# A nanobody against a DUF4304 domain-containing protein

The surface covered by this nanobody was a stretch of β-strands with neighbouring arginine-rich loops, on a DUF4304 domain-containing protein from Actinomycetes.

Target: MTRRAPWRAPAWFARPAPRILFLRRLADCGIQIREVRVPFRRYRGGFAFAIRLDVADLPVQTITIVFSLACPESPHVYTDGPSDSPHRYSDGALCMWYPADPGERRWNRSDGAPALLGHIVAHLLREEWWRRTGEWPGCEVIHA

Starting nanobody: EVQLVESGGGLVQAGGSLRLSCVASGINLMFSEIAWYRQPPGNERDWVATIDDDDTDYADSVKGRFTVSRDNAKNTLYLQMNSLEPEDTATYYCWDNDDKIWGQGTLVTVSS

Backbone model:
């Protein structure tokens, strides 16, 4: 159990080196990355970037990943494709896990950037299957 | 790569209403500064409205009559045009200020 400190430690992405390393680990996977503007109100002081996802059995799409000061260890992930699926938040973000899920089911920053990519791809493949068949593969927890 | 596609233009009588759409691909509009411009026949493009995150701004000539909005889940920008006047006749374009990309435009004709 972690307790919030009396003062706020800077987010991991506040320093350039951890940001650069994170993006480099994605680039090492062959991922094209570009910087994007961070929405001031919604993701104040955040770290955001977009990737081009070109994976078999999925349409080519642009994925936008944002880490916010409110949730520096758990990103919001958006696509430029259809968001009408049972495991999306109302704003279109992917609902890959709940915050209350066991740690092994969630992505943690210590898991690294390639693992995050794995979660994103797995979610989108399940979503594509759902679009083709009407069924969501695997265990699911209903999202709001 | 980045594409903006406008639709919803047409012929409408003065006093009428029309809603334009701009669908984006290759970007996510939530992370972009996007604007509507219009080009009246034989004239230059004029700024109409801008949205950046949740902040909106409008040209004086359309303030109170036009509303810009964004549906983040559909990656779509809208321009709701009410109380249309013949002077609103123009080709309407959406503009991605970050990538410097125009859409193809959609023609609005307001008849008296």
């Amino acid at each position: 159990m972690t307790r919030r400190a009396p003062w706020r430690a800077p987010a991991w992405f506040a320093r350039p080196a951890p940001r650069i390393l994170f993006l480099r680990r994605l680039a090492d996977c062959g991922i094209q990355i570009r910087e994007v503007r961070v929405p001031f109100r919604r993701y104040r002081g955040g770290f955001a970037f977009a990737i081009r996802l070109d994976v078999a059995d999925l349409p080519v799409q642009t994925i936008t990943i944002v880490f916010s000061l409110a949730c520096p260890e758990s990103p919001h992930v958006y696509t430029d494709g259809p968001s009408d699926s049972p495991h999306r938040y109302s704003d279109g973000a992917l609902c890959m896990w709940y915050p209350a899920d066991p740690g092994e089911r969630r992505w943690n920053r210590s898991d690294g950037a390639p693992a995050l990519l794995g979660h994103i791809v797995a979610h989108l493949l399940r979503e594509e299957w759902w679009r083709r068949t009407g069924e969501w593969p695997g265990c699911e927890v209903i999202h709001a | 790569e980045v594409q903006l596609v406008e639709s919803g233009g047409g012929l409408v009588q003065a006093g009428g209403s029309l809603r334009l759409s701009c669908v984006a691909s290759g970007i996510n509009l939530m992370f972009s500064e996007i604007a509507w411009y219009r080009q009246p026949p034989g004239n230059e493009r004029d700024w109409v409205a801008t949205i950046d995150d949740d902040d909106t701004d409008y040209a004086d000539s359309v303030k109170g009559r036009f509303t810009v909005s964004r549906d983040n889940a559909k990656n779509t920008l809208y321009l709701q045009m009410n109380s249309l006047e013949p002077e609103d006749t123009a080709t309407y374009y959406c503009w991605d200020n970050d990538d410097k990309i125009w859409g193809q435009g959609t023609l609005v004709t307001v008849s008296s």

All structures and effects described here were computed, not measured. Residues are numbered sequentially along each chain, without an antibody numbering scheme. Each round changed the parent, the best nanobody so far, and was judged against it.

## CDR1 and the strand face

Round 1 tried Ile34Met, at a CDR1 position with no steady target contact. The change was predicted to reduce affinity. Methionine made no steady contact either, but binder Asp53 traded backbone hydrogen bonds to target Phe40 and Arg41 for a salt bridge to Arg42, and binder Phe31 left target Ala48. The effect was probably indirect.

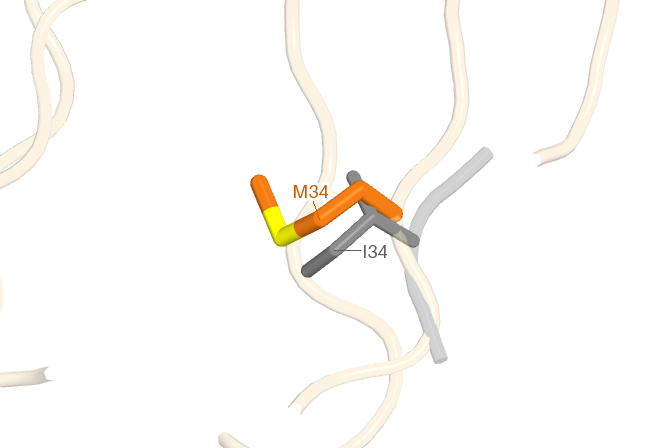
Ile34Met, with no target residue near enough to draw; close-ups show old side chains gray, new ones orange and target residues blue. The close-ups each come from a single predicted structure, whose polar contacts are dashed; only those that persist from model to model count as bonds in the text.

Round 2 tried Ser32Asn + Asp99Gly. The serine grazed target Arg37, while the CDR3 aspartate formed a salt bridge with Arg34. Predicted affinity fell sharply, and no reliable binding pose emerged. Losing the charge pair may have mattered, but the changes were not separated.

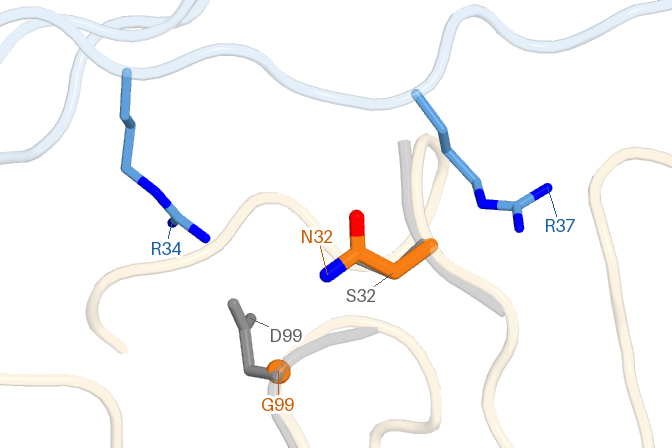
Ser32Asn + Asp99Gly, overlaid on the parent's pose, near target Arg34 and Arg37.

Round 3 tried Phe31Asp + Ser32Tyr. Beside the lightly engaged serine, Phe31 nestled among target Val36, Pro39, Tyr43, Ala48, Thr64, Val66 and Tyr78. The variant was expected to bind far less tightly and could not be placed with confidence. Burying a carboxylate in that largely nonpolar patch would be costly, though the bulky tyrosine may have contributed.

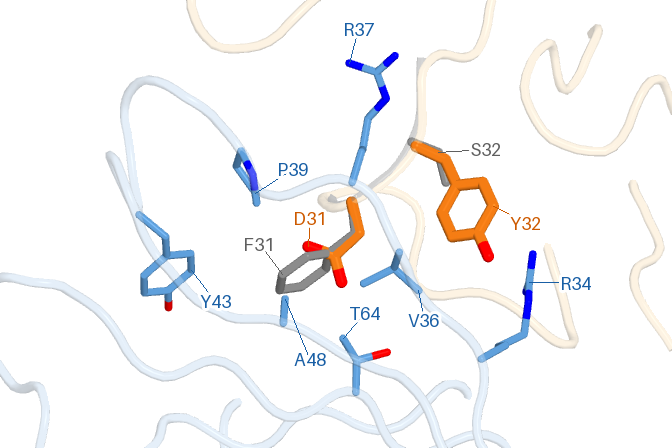
Phe31Asp + Ser32Tyr, overlaid on the parent's pose, near target Val36, Arg37 and Pro39.

Round 4 tried Gly26Asn + Phe31Gly. Gly26 hydrogen-bonded through its backbone to target Thr62 and Asp80, and Phe31 filled the nonpolar patch. By prediction, this variant should bind much more weakly than the parent. Its pose was uncertain; plausibly the patch was left empty, the backbone at 26 was disturbed, or both.

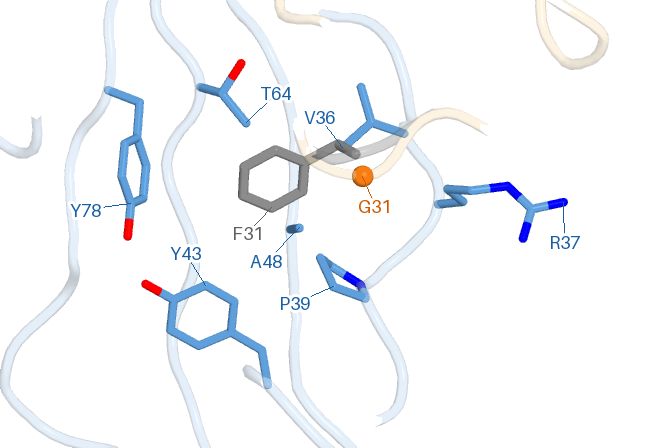
Phe31Gly, overlaid on the parent's pose, near target Val36, Pro39 and Tyr78.

## Around target Val36 and Arg37

Round 5 tried Asp98Phe, replacing a CDR3 residue that lay against target Arg37 and formed a salt bridge with it. The model rated this an affinity-reducing change. The ring settled against target Glu35 instead, and binder Asp53 and Phe31 shifted their contacts as in round 1. The new packing apparently did not repay the lost charge pair.

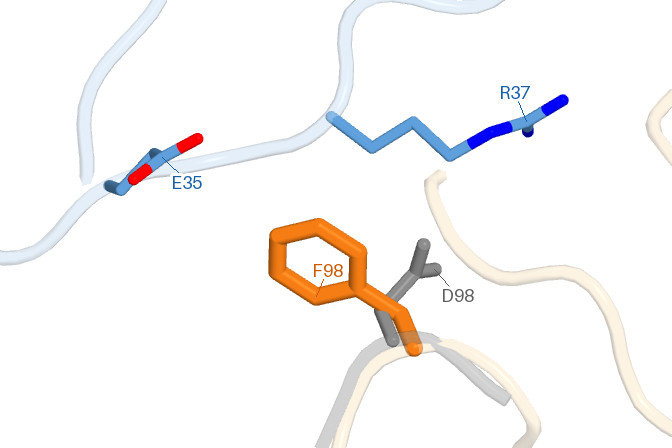
Asp98Phe with target Glu35 and Arg37.

Round 6 tried Phe31Leu alone, in the patch lined by target Val36, Val66 and Tyr78. Computed affinity dropped steeply, leaving no trustworthy pose. Since leucine is also hydrophobic, the site probably needed the size or flat shape of the ring.

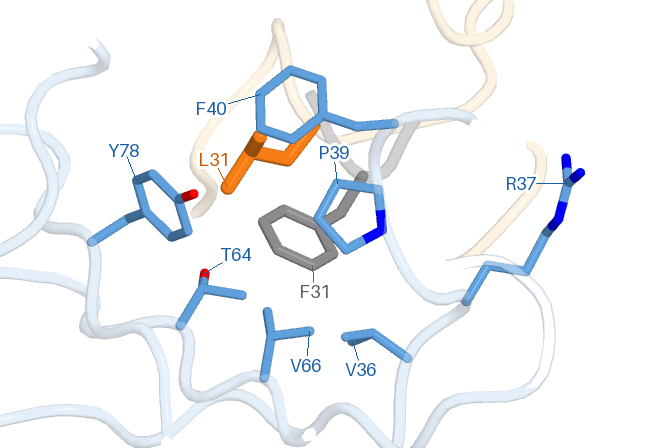
Phe31Leu with target Val36, Thr64, Val66 and Tyr78.

Round 7 tried Phe31Tyr + Asp98Thr, altering both the ring in that patch and a partner of target Arg37. Much looser binding was expected, and the model found no convincing arrangement. The added hydroxyl may have fitted poorly, but the missing charge at 98 was another possible cause.

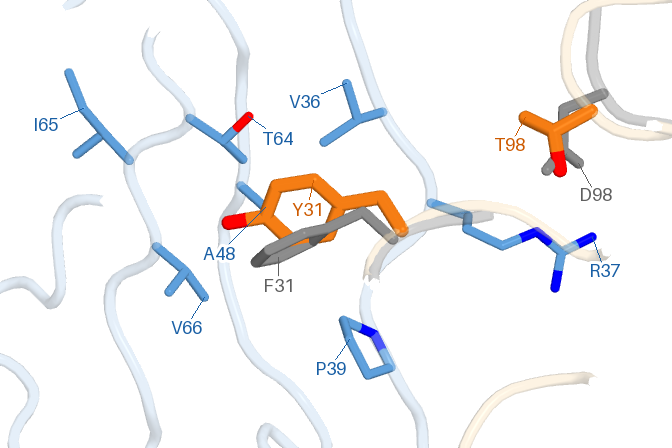
Phe31Tyr + Asp98Thr, overlaid on the parent's pose, near target Val36, Arg37 and Val66.

## The binder's aspartates and the target's arginines

Round 8 tried Asp52Val + Asp53Tyr in CDR2. Asp52 formed a salt bridge with target Arg37; Asp53 rested on Pro39 and Arg41 and hydrogen-bonded to the backbone of Phe40, Arg41 and Arg42. The variant should bind far more weakly, according to the model, which gave no dependable pose. Removing two negative charges beside a basic loop was a likely cause.

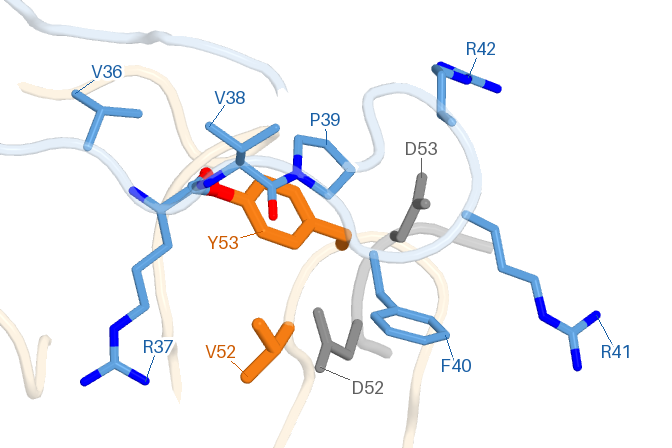
Asp52Val + Asp53Tyr with target Arg37 and the Pro39–Arg42 loop.

Round 9 tried Asp54Gln + Asp99Trp. Asp54 only brushed target Arg41, whereas Asp99 paired with Arg34. The combination was strongly affinity-reducing in the prediction, with the pose unresolved. Lost charge or tryptophan's bulk could have been responsible.

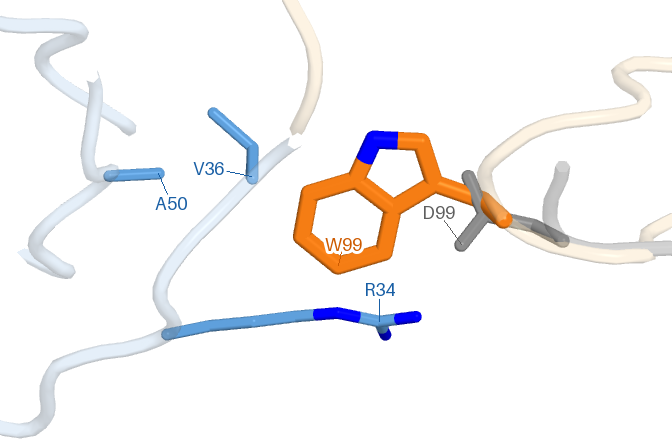
Asp99Trp with target Arg34, Val36 and Ala50.

Round 10 tried Asp53Asn + Asp54Glu, where Asp53 gripped the target loop's backbone and Asp54 skimmed Arg41. Predicted affinity decreased greatly, and no credible pose remained. Asparagine accepts backbone hydrogen bonds less well than aspartate, and glutamate is longer, so even these conservative swaps may have spoiled the fit.

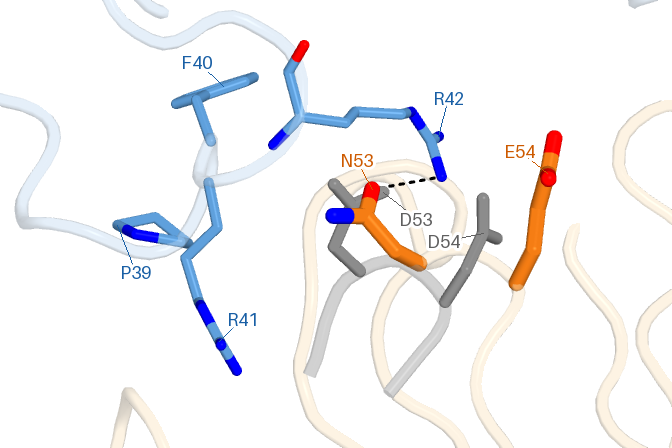
Asp53Asn + Asp54Glu with target Pro39, Phe40, Arg41 and Arg42.

## Target Tyr78 and the Pro39–Arg42 loop

Round 11 tried Asn28Val, at a CDR1 residue that hydrogen-bonded to the backbone of target Thr79. The binder was expected to bind more tightly, and it became the parent. Valine packed against target Thr64, Tyr78 and Thr79. Elsewhere, binder Asp55 gained packing with target Arg41, and binder Phe31 lost touch with target Tyr43. Extending the nonpolar contact along the strands seemed to outweigh the hydrogen bond.

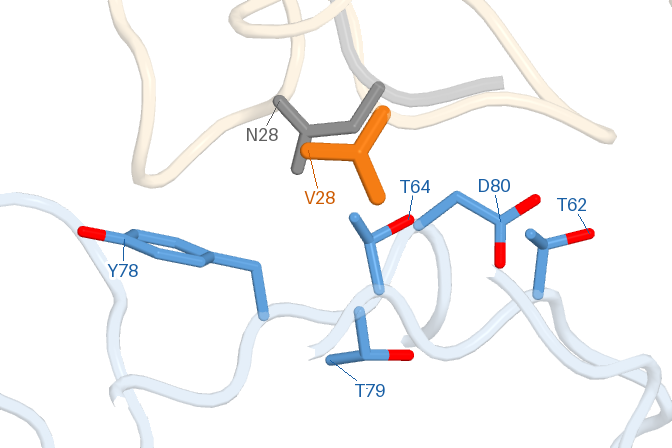
Asn28Val with target Thr64, Tyr78 and Thr79.

Round 12 tried Phe31Gly + Asp52Glu. Phe31 still occupied its patch, and Asp52 paired with target Arg37. On the model's evidence, this variant should bind far less avidly than the parent. It had no well-defined pose. Glutamate kept the charge, so the missing ring was the likelier, though unproven, cause.

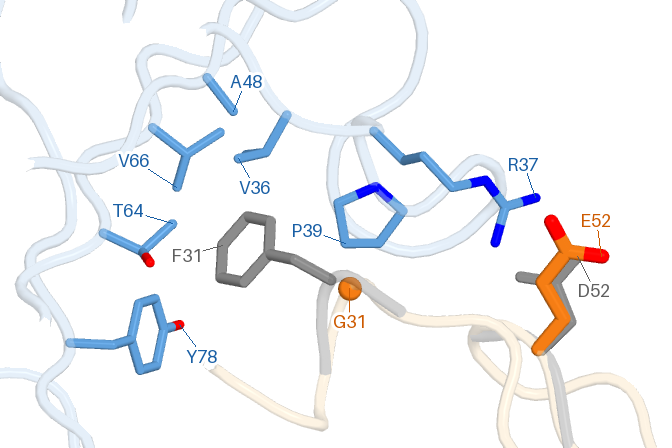
Phe31Gly + Asp52Glu, overlaid on the parent's pose, near target Val36, Arg37 and Tyr78.

Round 13 tried Asp52Tyr + Asp53Lys, replacing the partner of target Arg37 and the residue that touched Pro39 and bonded to the loop's backbone. The pair was predicted to reduce affinity severely, and the complex could not be modelled reliably. Crowding and repulsion from the arginines were both plausible.

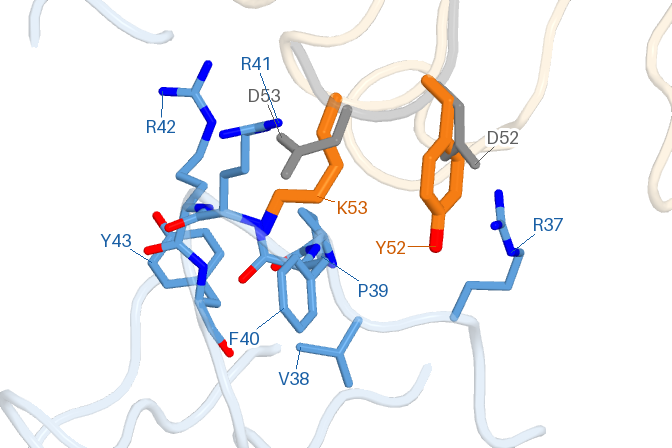
Asp52Tyr + Asp53Lys, overlaid on the parent's pose, near target Arg37, Arg41 and Arg42.

Round 14 tried Asp53Gly + Asn97Lys. Asp53 held the backbone of target Phe40 to Arg42, while Asn97 in CDR3 had no steady contact. Predicted affinity increased, and both changes were carried forward. Glycine only grazed target Pro39 and Phe40, and lysine made no lasting contact. Binder Met30 and Phe31 both gained target Phe40; Met30 left Arg42, and Phe31 exchanged Pro39 and Ala48 for Tyr43. Removing the side chain may have let the target loop repack, which the larger replacements would not have allowed, though neither change was tested alone.

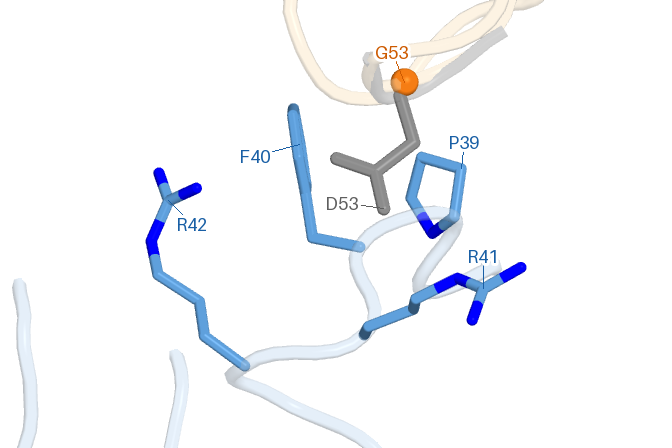
Asp53Gly with target Pro39, Phe40, Arg41 and Arg42.

## The flanks of CDR1

Round 15 tried Gly26Asp, where the binder's backbone bonded to target Thr62 and Asp80. Far weaker binding was expected, and no pose was convincing. As perhaps with asparagine earlier, a side chain may have crowded this close approach, and a carboxylate could also have repelled target Asp80.

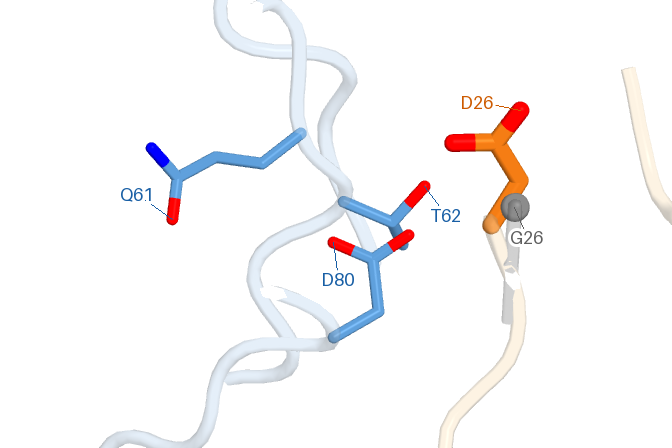
Gly26Asp, overlaid on the parent's pose, near target Gln61, Thr62 and Asp80.

Round 16 tried Ser32Asn + Ile34Met. The serine lightly touched target Arg37, and the isoleucine had no steady partner. This variant should bind more avidly than the parent, the model indicated, and it was kept. Direct contacts at both positions were unchanged, but binder Asp54 gained a salt bridge and a backbone hydrogen bond with target Arg41. Binder Arg70 met target Phe40, and binder Phe31 lost target Tyr43. Both changes had appeared in losing variants, so the benefit probably depended on their pairing or on the altered parent.

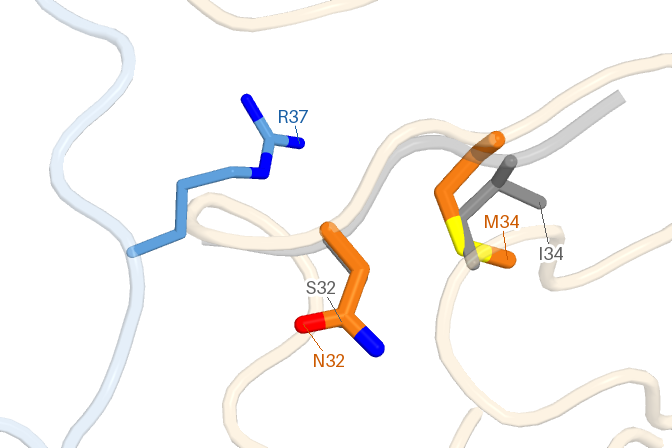
Ser32Asn + Ile34Met with target Arg37.

## The whole interface

The best design carried Asn28Val + Ser32Asn + Ile34Met + Asp53Gly + Asn97Lys. It was predicted to bind far better than the start, with a confidently modelled interface.

Final nanobody: EVQLVESGGGLVQAGGSLRLSCVASGIVLMFNEMAWYRQPPGNERDWVATIDGDDTDYADSVKGRFTVSRDNAKNTLYLQMNSLEPEDTATYYCWDKDDKIWGQGTLVTVSS

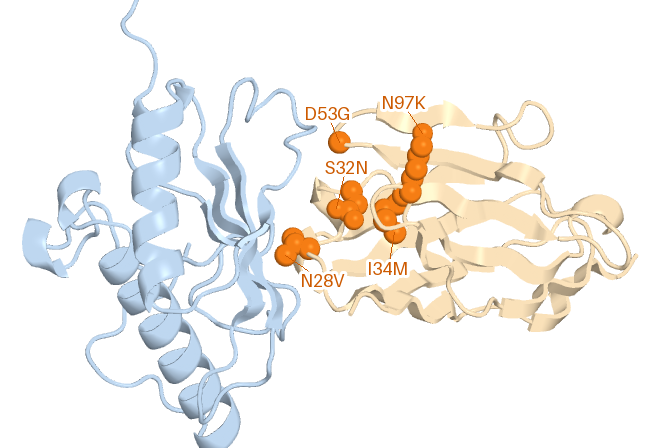
The final complex, with the target pale blue, the binder pale orange and side chains differing from the start as orange spheres.

The predictions favored a nonpolar CDR1 core: Phe31 against target Val36, Phe40, Thr64, Val66 and Tyr78, supported by binder Val28 and Met30. They favored glycine at binder position 26 and, at least alongside Lys97, at 53. Acidic side chains suited the surrounding arginines, with binder Asp52 and Asp98 facing target Arg37, and binder Asp54 and Asp55 facing target Arg41. Binder Asp99 no longer bridged to target Arg34 in the final model, so its role was less certain. The changes to avoid were replacing Phe31, even with leucine, adding a side chain at 26, putting bulk at 52 and 53, and removing the charges paired with target Arg37.